Student: The target is the ATP-binding protein of a peptide/nickel transport system. What is its binding site like?

Tutor: It is a hydrophobic patch of helices and strands, bordered by loops carrying polar and charged side chains.

Student: The target sequence is: MGRSESVPSGEPDRPEVPEQRSGEGPYLQVTDLRVRFDTEDGVVRAVDGVSFSVERGRTLGIVGESGSGKSVTSLAILGLHNAKRATITGEISVGGRQVVGLPEEEVRRLRGRDMAMIFQDPLSALHPYYTVGKQIAEAYRVHHPRAGKREARTRAVDMLGRVGIPQPGKRFDQYPHEFSGGMRQRAMIAMALVNDPDLLIADEPTTALDVTVQAQILDLLSDLQAEFRSAIILITHDLGVVSQVADDVLVMYGGRAVEHGSVEQVLRRPQHPYTWGLLSSVPSLHGDADADLIPIKGNPPSLINLPSGCAFHPRCRYAGRNGDRSRTEVPELRAAGEAGHLVACHLPAEERTRLYQQDIAQVGVAR

The starting minibinder is: MSEEIERRAEEYAEEMAEFAEENGLDPNATLFRPLMSYVLTIEIAQDHDLTPEEREEVLIEGFRRLMRELS

This is the structural model for those sequences.
Amino acid sequence: MGRSESVPSGEPDRPEVPEQRSGEGPYLQVTDLRVRFDTEDGVVRAVDGVSFSVERGRTLGIVGESGSGKSVTSLAILGLHNAKRATITGEISVGGRQVVGLPEEEVRRLRGRDMAMIFQDPLSALHPYYTVGKQIAEAYRVHHPRAGKREARTRAVDMLGRVGIPQPGKRFDQYPHEFSGGMRQRAMIAMALVNDPDLLIADEPTTALDVTVQAQILDLLSDLQAEFRSAIILITHDLGVVSQVADDVLVMYGGRAVEHGSVEQVLRRPQHPYTWGLLSSVPSLHGDADADLIPIKGNPPSLINLPSGCAFHPRCRYAGRNGDRSRTEVPELRAAGEAGHLVACHLPAEERTRLYQQDIAQVGVAR
Amino acid sequence: MSEEIERRAEEYAEEMAEFAEENGLDPNATLFRPLMSYVLTIEIAQDHDLTPEEREEVLIEGFRRLMRELS
């Protein structure tokens, strides 16, 4: 007989969830996600206890410097980790299905149909020896095995038209090298959307594009989201991009979430000194270009040698205000004051507000 | 290119080829190349035994070897 007294696990209870219906709750739910890599020099905790959700029709922007865990998070959601190098724990629910631990055959059925991705390098995303249209048509037929070639062509031409490719019937028969960079990106978006996915992951979708084309692609993504009502994760290092298309923001540092909230909360009333620094590097968000700004000094942390306590403390101008806590205690992600706005910072709320107003908002950041 | 870079690139390429086979990823599928490039980029970025410059070299050579092995 087992023991009559249970041992506390230390994990929060999760509610029993009935079978999810479309539009009733978060399409994507990530709970205490941890991804670690074992290397000769030690353990890399690339994602270290990250939680968030994304509802249909909404866009979550995940932001942070290189190495903060953003793309590793997308890899885990897609089930594309190499078990020989990475260990994943926690829970990832996609459309009510737990993905962590699913047999590969089941995860494969989710990729391309329920979950789709927009890749950073559109030239790499399109096979150079096939026409753009045939590639989109083939992506459709993989998940519609009873579809004939004519149906698949019609769908591909329709998608090319929806992403703003002129003369889509003619462009169907052209190769990737015959498209401009912006047109190739639009074609890749058409391919990602051809099966009406419920989740779209866009990892740095505009980094290789000039600012004018970038704006057009971001506008396209917004228009398509309204039409298709997909849950969208947008991974970027650029808060300016997030300000244009995201509904909510998750700020990552050192494999951890340091701030989370709506775009308005995070961009207009940021609570974490790291977020303050990210905002200072975006000219369109901070106003007067001649104003004295507080840049983030130092380099992103080594995940093998992550600083103790608050991982940001060696680069934080305000770490000294917290006594020893900055070096000894990992700050928990806690309520920042407004509903849904969370921050992992030892500074008291009143002090965060005062320092932001004095050092960042007064220097020229609009509102 | 150093012998260490070649060794690490070959290791990644061999592991990714095995990963692709185990997961039923078709080398002739439209999205295979960008998917493999994406996975390799992310995994090599976590390889803290390498400098950032070495990671770039390993990525380029590893992807080249992977595509050659699967052709």

How do they fit together?

Tutor: Every structure and binding effect here is computed rather than measured. The binder's second helix lies across the patch, where its Y38 hydrogen-bonds to target S74 and D203. Its first helix forms salt bridges with target K84 and R85.

Student: What does E18D do?

Tutor: Predicted affinity is essentially unchanged, so the starting sequence remains the working design. The shorter aspartate in the first helix loses the salt bridge to target K84, suggesting that this bridge contributes little.

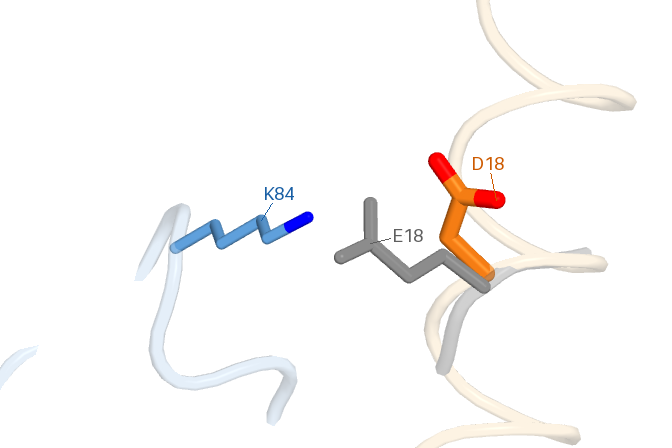
E18D beside target K84, with the old side chain gray, the new one orange and target residues blue. The close-ups each come from a single predicted structure, whose polar contacts are dashed; the text counts only contacts that most of the models share.

Student: And R33Y+I42V?

Tutor: The modelled interface improves, and this mutant becomes the working design. In the second helix, R33 rested against target H127, whereas tyrosine covers the loop from A125 through P128. Valine keeps isoleucine's contacts with target S71, V72 and L75. The ring's broader coverage is a plausible cause, but neither substitution is tested alone.

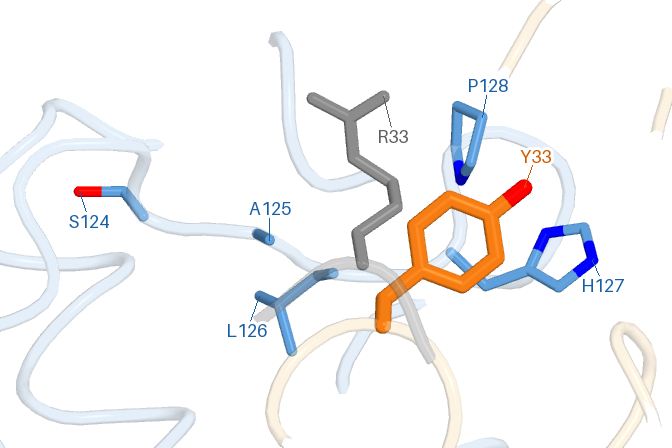
R33Y with the target loop from S124 to P128.

Student: What about L31Y?

Tutor: It is expected to reduce affinity, so leucine stays. L31, early in the second helix, only grazes target R111, G112 and M191, and tyrosine finds no lasting partner. Binder F19 and L25 also lose contact with target H81 and E104, respectively, so the larger ring may disturb nearby packing.

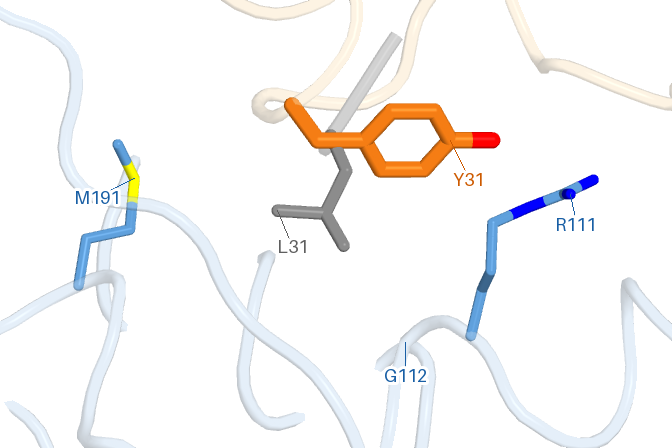
L31Y near target R111, G112 and M191.

Student: How does L25Y+N28D+T30P fare?

Tutor: Predicted affinity increases, and all three substitutions are carried forward. They lie in the loop before the second helix. Y25 adds a hydrogen bond to target E104, while D28 turns glancing contacts into a hydrogen bond with target H127 and packing against Y130. P30 touches target E138 and A139, where threonine touched Q135 and E138. Proline may also stiffen the loop, though the contributions cannot be separated.

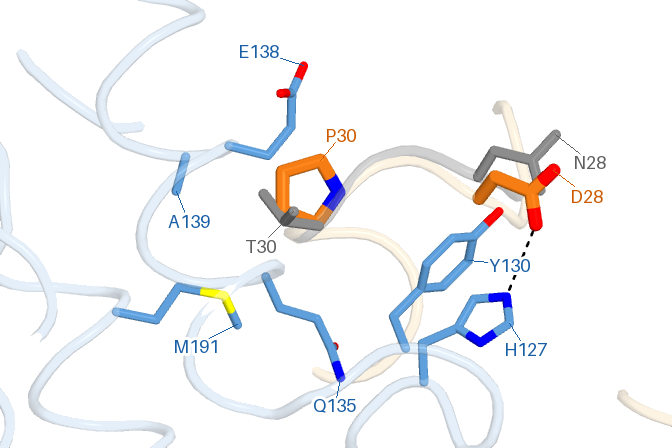
T30P and N28D with target H127, Y130, Q135, E138 and A139.

Student: What happens with F19L+S37T+Y38K?

Tutor: The modelled interface deteriorates sharply, and the mutant is dropped. K38 forms a salt bridge with target D203 and a hydrogen bond to S71, but gives up tyrosine's contacts with S74 and L78. T37 loses serine's hydrogen bond to target D121, and L19 loses target H81. The new charge pair apparently cannot offset these combined losses.

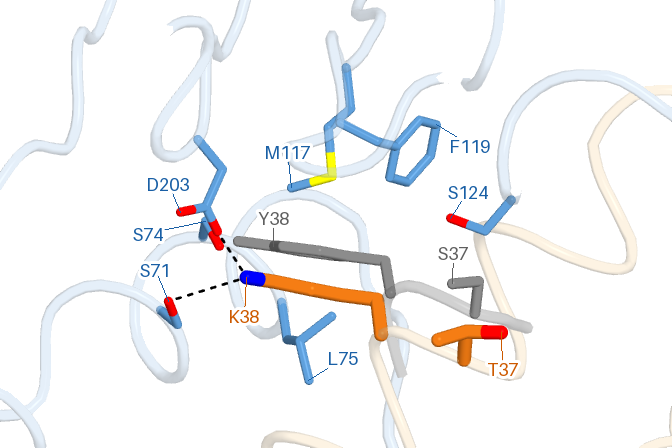
Y38K and S37T with target S71, S74, F119, S124 and D203.

Student: And S37T+I60R?

Tutor: This pair is computed to be unfavorable and is not kept. The hydrogen bond to target D121 disappears again, perhaps because threonine's methyl group turns the hydroxyl away. In the third helix, arginine loses isoleucine's hydrophobic contact with target L123. Either loss could matter.

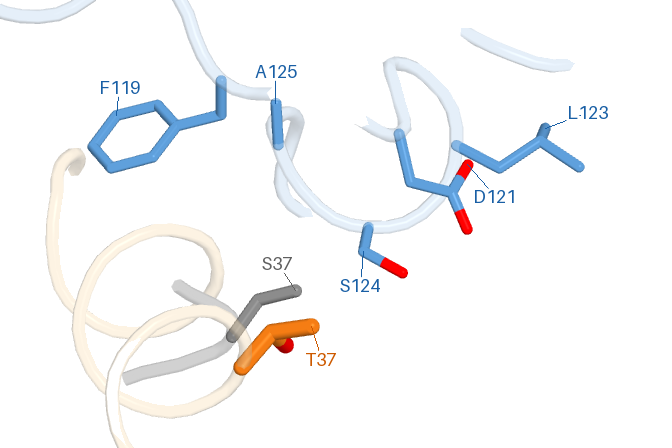
S37T near target D121, L123 and S124.

Student: What does I60V do?

Tutor: Predicted affinity holds roughly steady, and the working design retains isoleucine. Valine still reaches target L123, so a smaller hydrophobic side chain seems sufficient.

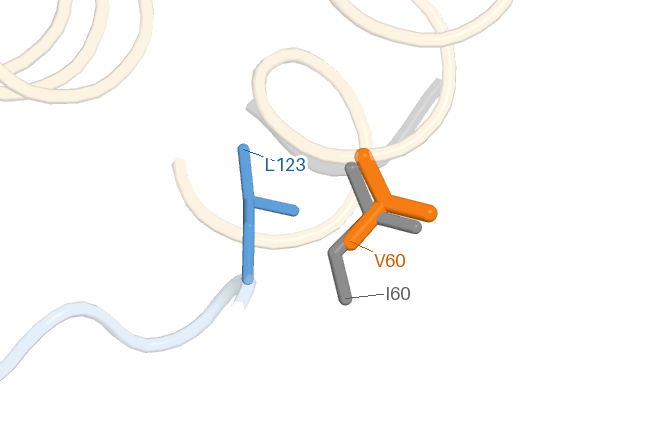
I60V beside target L123.

Student: What about Q46L?

Tutor: Predicted affinity decreases greatly, so this mutant is set aside. Glutamine, near the end of the second helix, lies against target F37 and V72. With leucine, the binder cannot be placed reliably, and the contacts do not explain why.

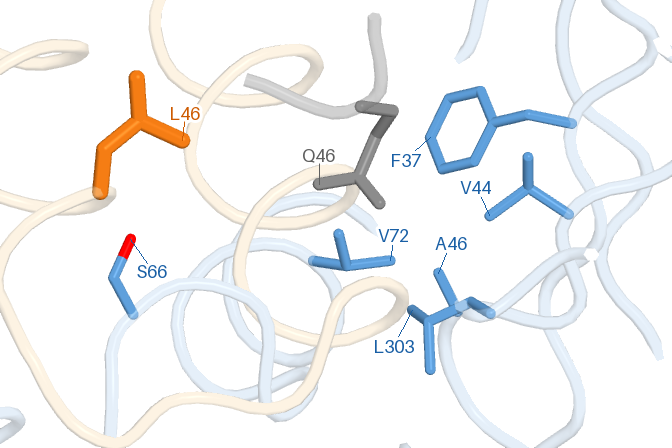
Q46L laid onto the earlier design's pose, near target F37, V44 and V72.

Student: And L35N?

Tutor: It is expected to enhance affinity and joins the working design. In the second helix, leucine touched target L80 and R111, while asparagine keeps only L80. Some packing is lost elsewhere and like charges draw closer, so the contacts leave this gain unexplained.

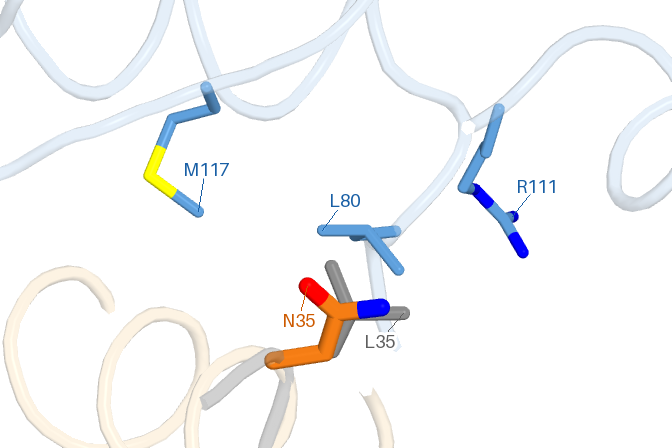
L35N with target L80, R111 and M117.

Student: How does P30L+P34V+Y38K turn out?

Tutor: It is computed to be strongly unfavorable and is discarded. No dependable binding arrangement emerges. Previously, P30 met target E138 and A139, P34 met target M188, and Y38 combined hydrogen bonds with packing against target L75, M117 and F119. Replacing two rigid prolines and that ring may disrupt both shape and fit.

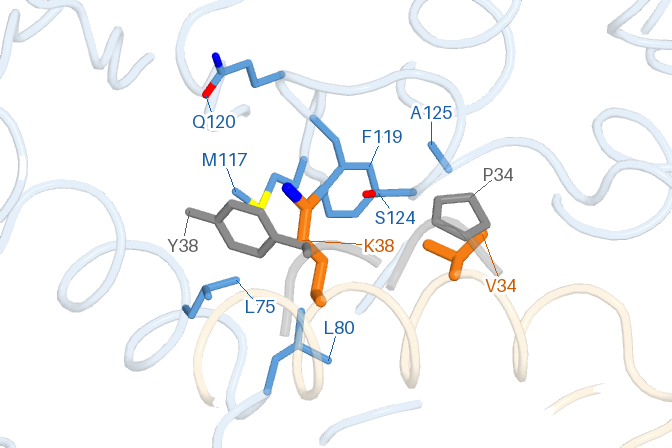
Y38K and P34V with target L75, M117, F119 and A125.

Student: What about F19R+E22L?

Tutor: The modelled interface is about as good as before, so the working design stands. In the first helix, R19 keeps target N82 but loses H81, and L22 gives up the salt bridge to target K84. New contacts, including a hydrogen bond from binder E15 to target N82, may compensate.

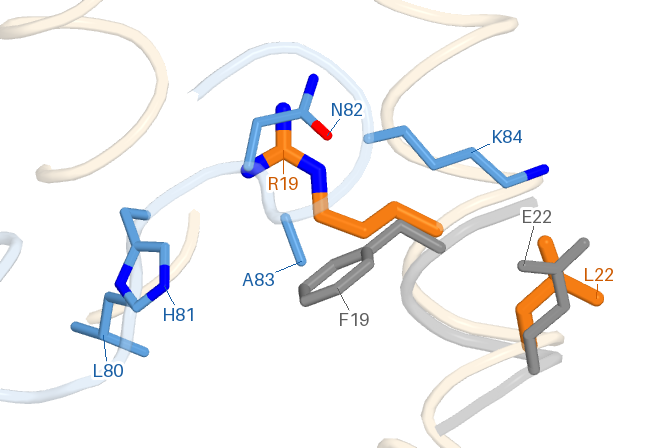
F19R and E22L beside target H81, N82 and K84.

Student: And F19Y+P34W+E43L?

Tutor: Predicted affinity decreases steeply, and none is kept. Where proline touched target M188, tryptophan also reaches F119, A125, M191 and A192, but the binder shifts position. Y19 leaves target H81 and N82 for E104, and L43 loses glutamate's hydrogen bond to the target N82 backbone. Extra local packing may come at the expense of the overall fit.

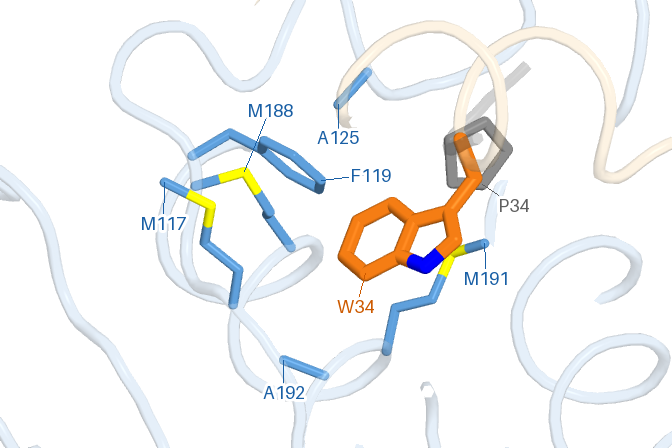
P34W with the old binder laid onto the new pose, among target F119, A125, M188 and M191.

Student: What does Y25R+P30N+H48V do?

Tutor: It is expected to reduce affinity severely, leaving the working design as it is. These loop positions contacted the target through Y25 at E104, P30 at E138 and A139, and H48 at V44 and I304. The mutant's placement is too uncertain to describe new contacts or single out a substitution.

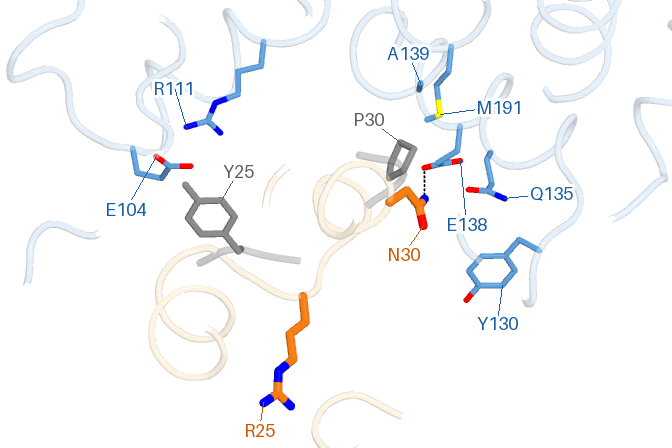
P30N and Y25R with target E104, E138 and A139.

Student: And E22D+Q46L+H48E+R68E?

Tutor: The modelled interface improves, and all four are kept. D22 preserves the salt bridge to target K84, and L46 adds target V72 to its F37 contact. E48 leaves target V44, keeps I304, and hydrogen-bonds to S302 and the L303 backbone. Binder position 68 has no stable target contact either way. Since Q46L alone is very unfavorable in an earlier design, its effect seems to depend on context, possibly on E48 securing the adjacent loop.

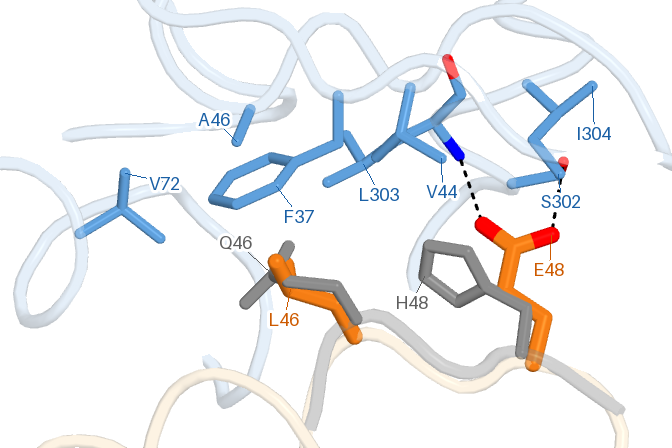
Q46L and H48E with target F37, V72, S302, L303 and I304.

Student: Which design is best overall?

Tutor: That last mutant, whose modelled interface is confident and far better than the starting one. It carries E22D+L25Y+N28D+T30P+R33Y+L35N+I42V+Q46L+H48E+R68E.

Its sequence is: MSEEIERRAEEYAEEMAEFAEDNGYDPDAPLFYPNMSYVLTVEIALDEDLTPEEREEVLIEGFRRLMEELS

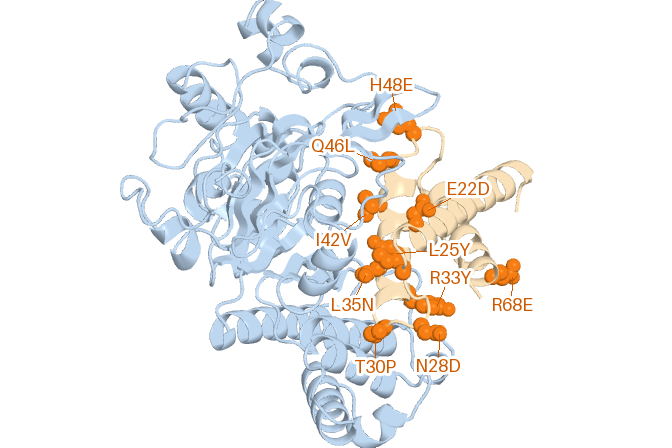
The final complex, with the target pale blue, the binder pale orange and side chains that differ from the start as orange spheres.

Student: So what does this target want from a binder?

Tutor: The predictions favor a second helix with tyrosine at 38, packing in the hydrophobic patch while hydrogen-bonding to target S74 and D203, and tyrosine at 33 against the target's A125 to P128 loop. Around these sit the binder's nonpolar L31, P34, V39 and V42, with serine at 37 for target D121. Asparagine at 35 is the only gain isolated by a single substitution.

At the edges, they favor binder loops carrying Y25, D28, P30 and E48, with acidic first-helix residues facing target K84 and R85, although individual bridges to K84 appear dispensable. A hydrophobic residue at binder position 60 suits target L123.

They disfavor tyrosine at 31 and leucine at 46 introduced alone. Lysine at 38, threonine at 37 and replacements for the prolines at 30 and 34 also look best avoided, though that evidence comes only from combined substitutions.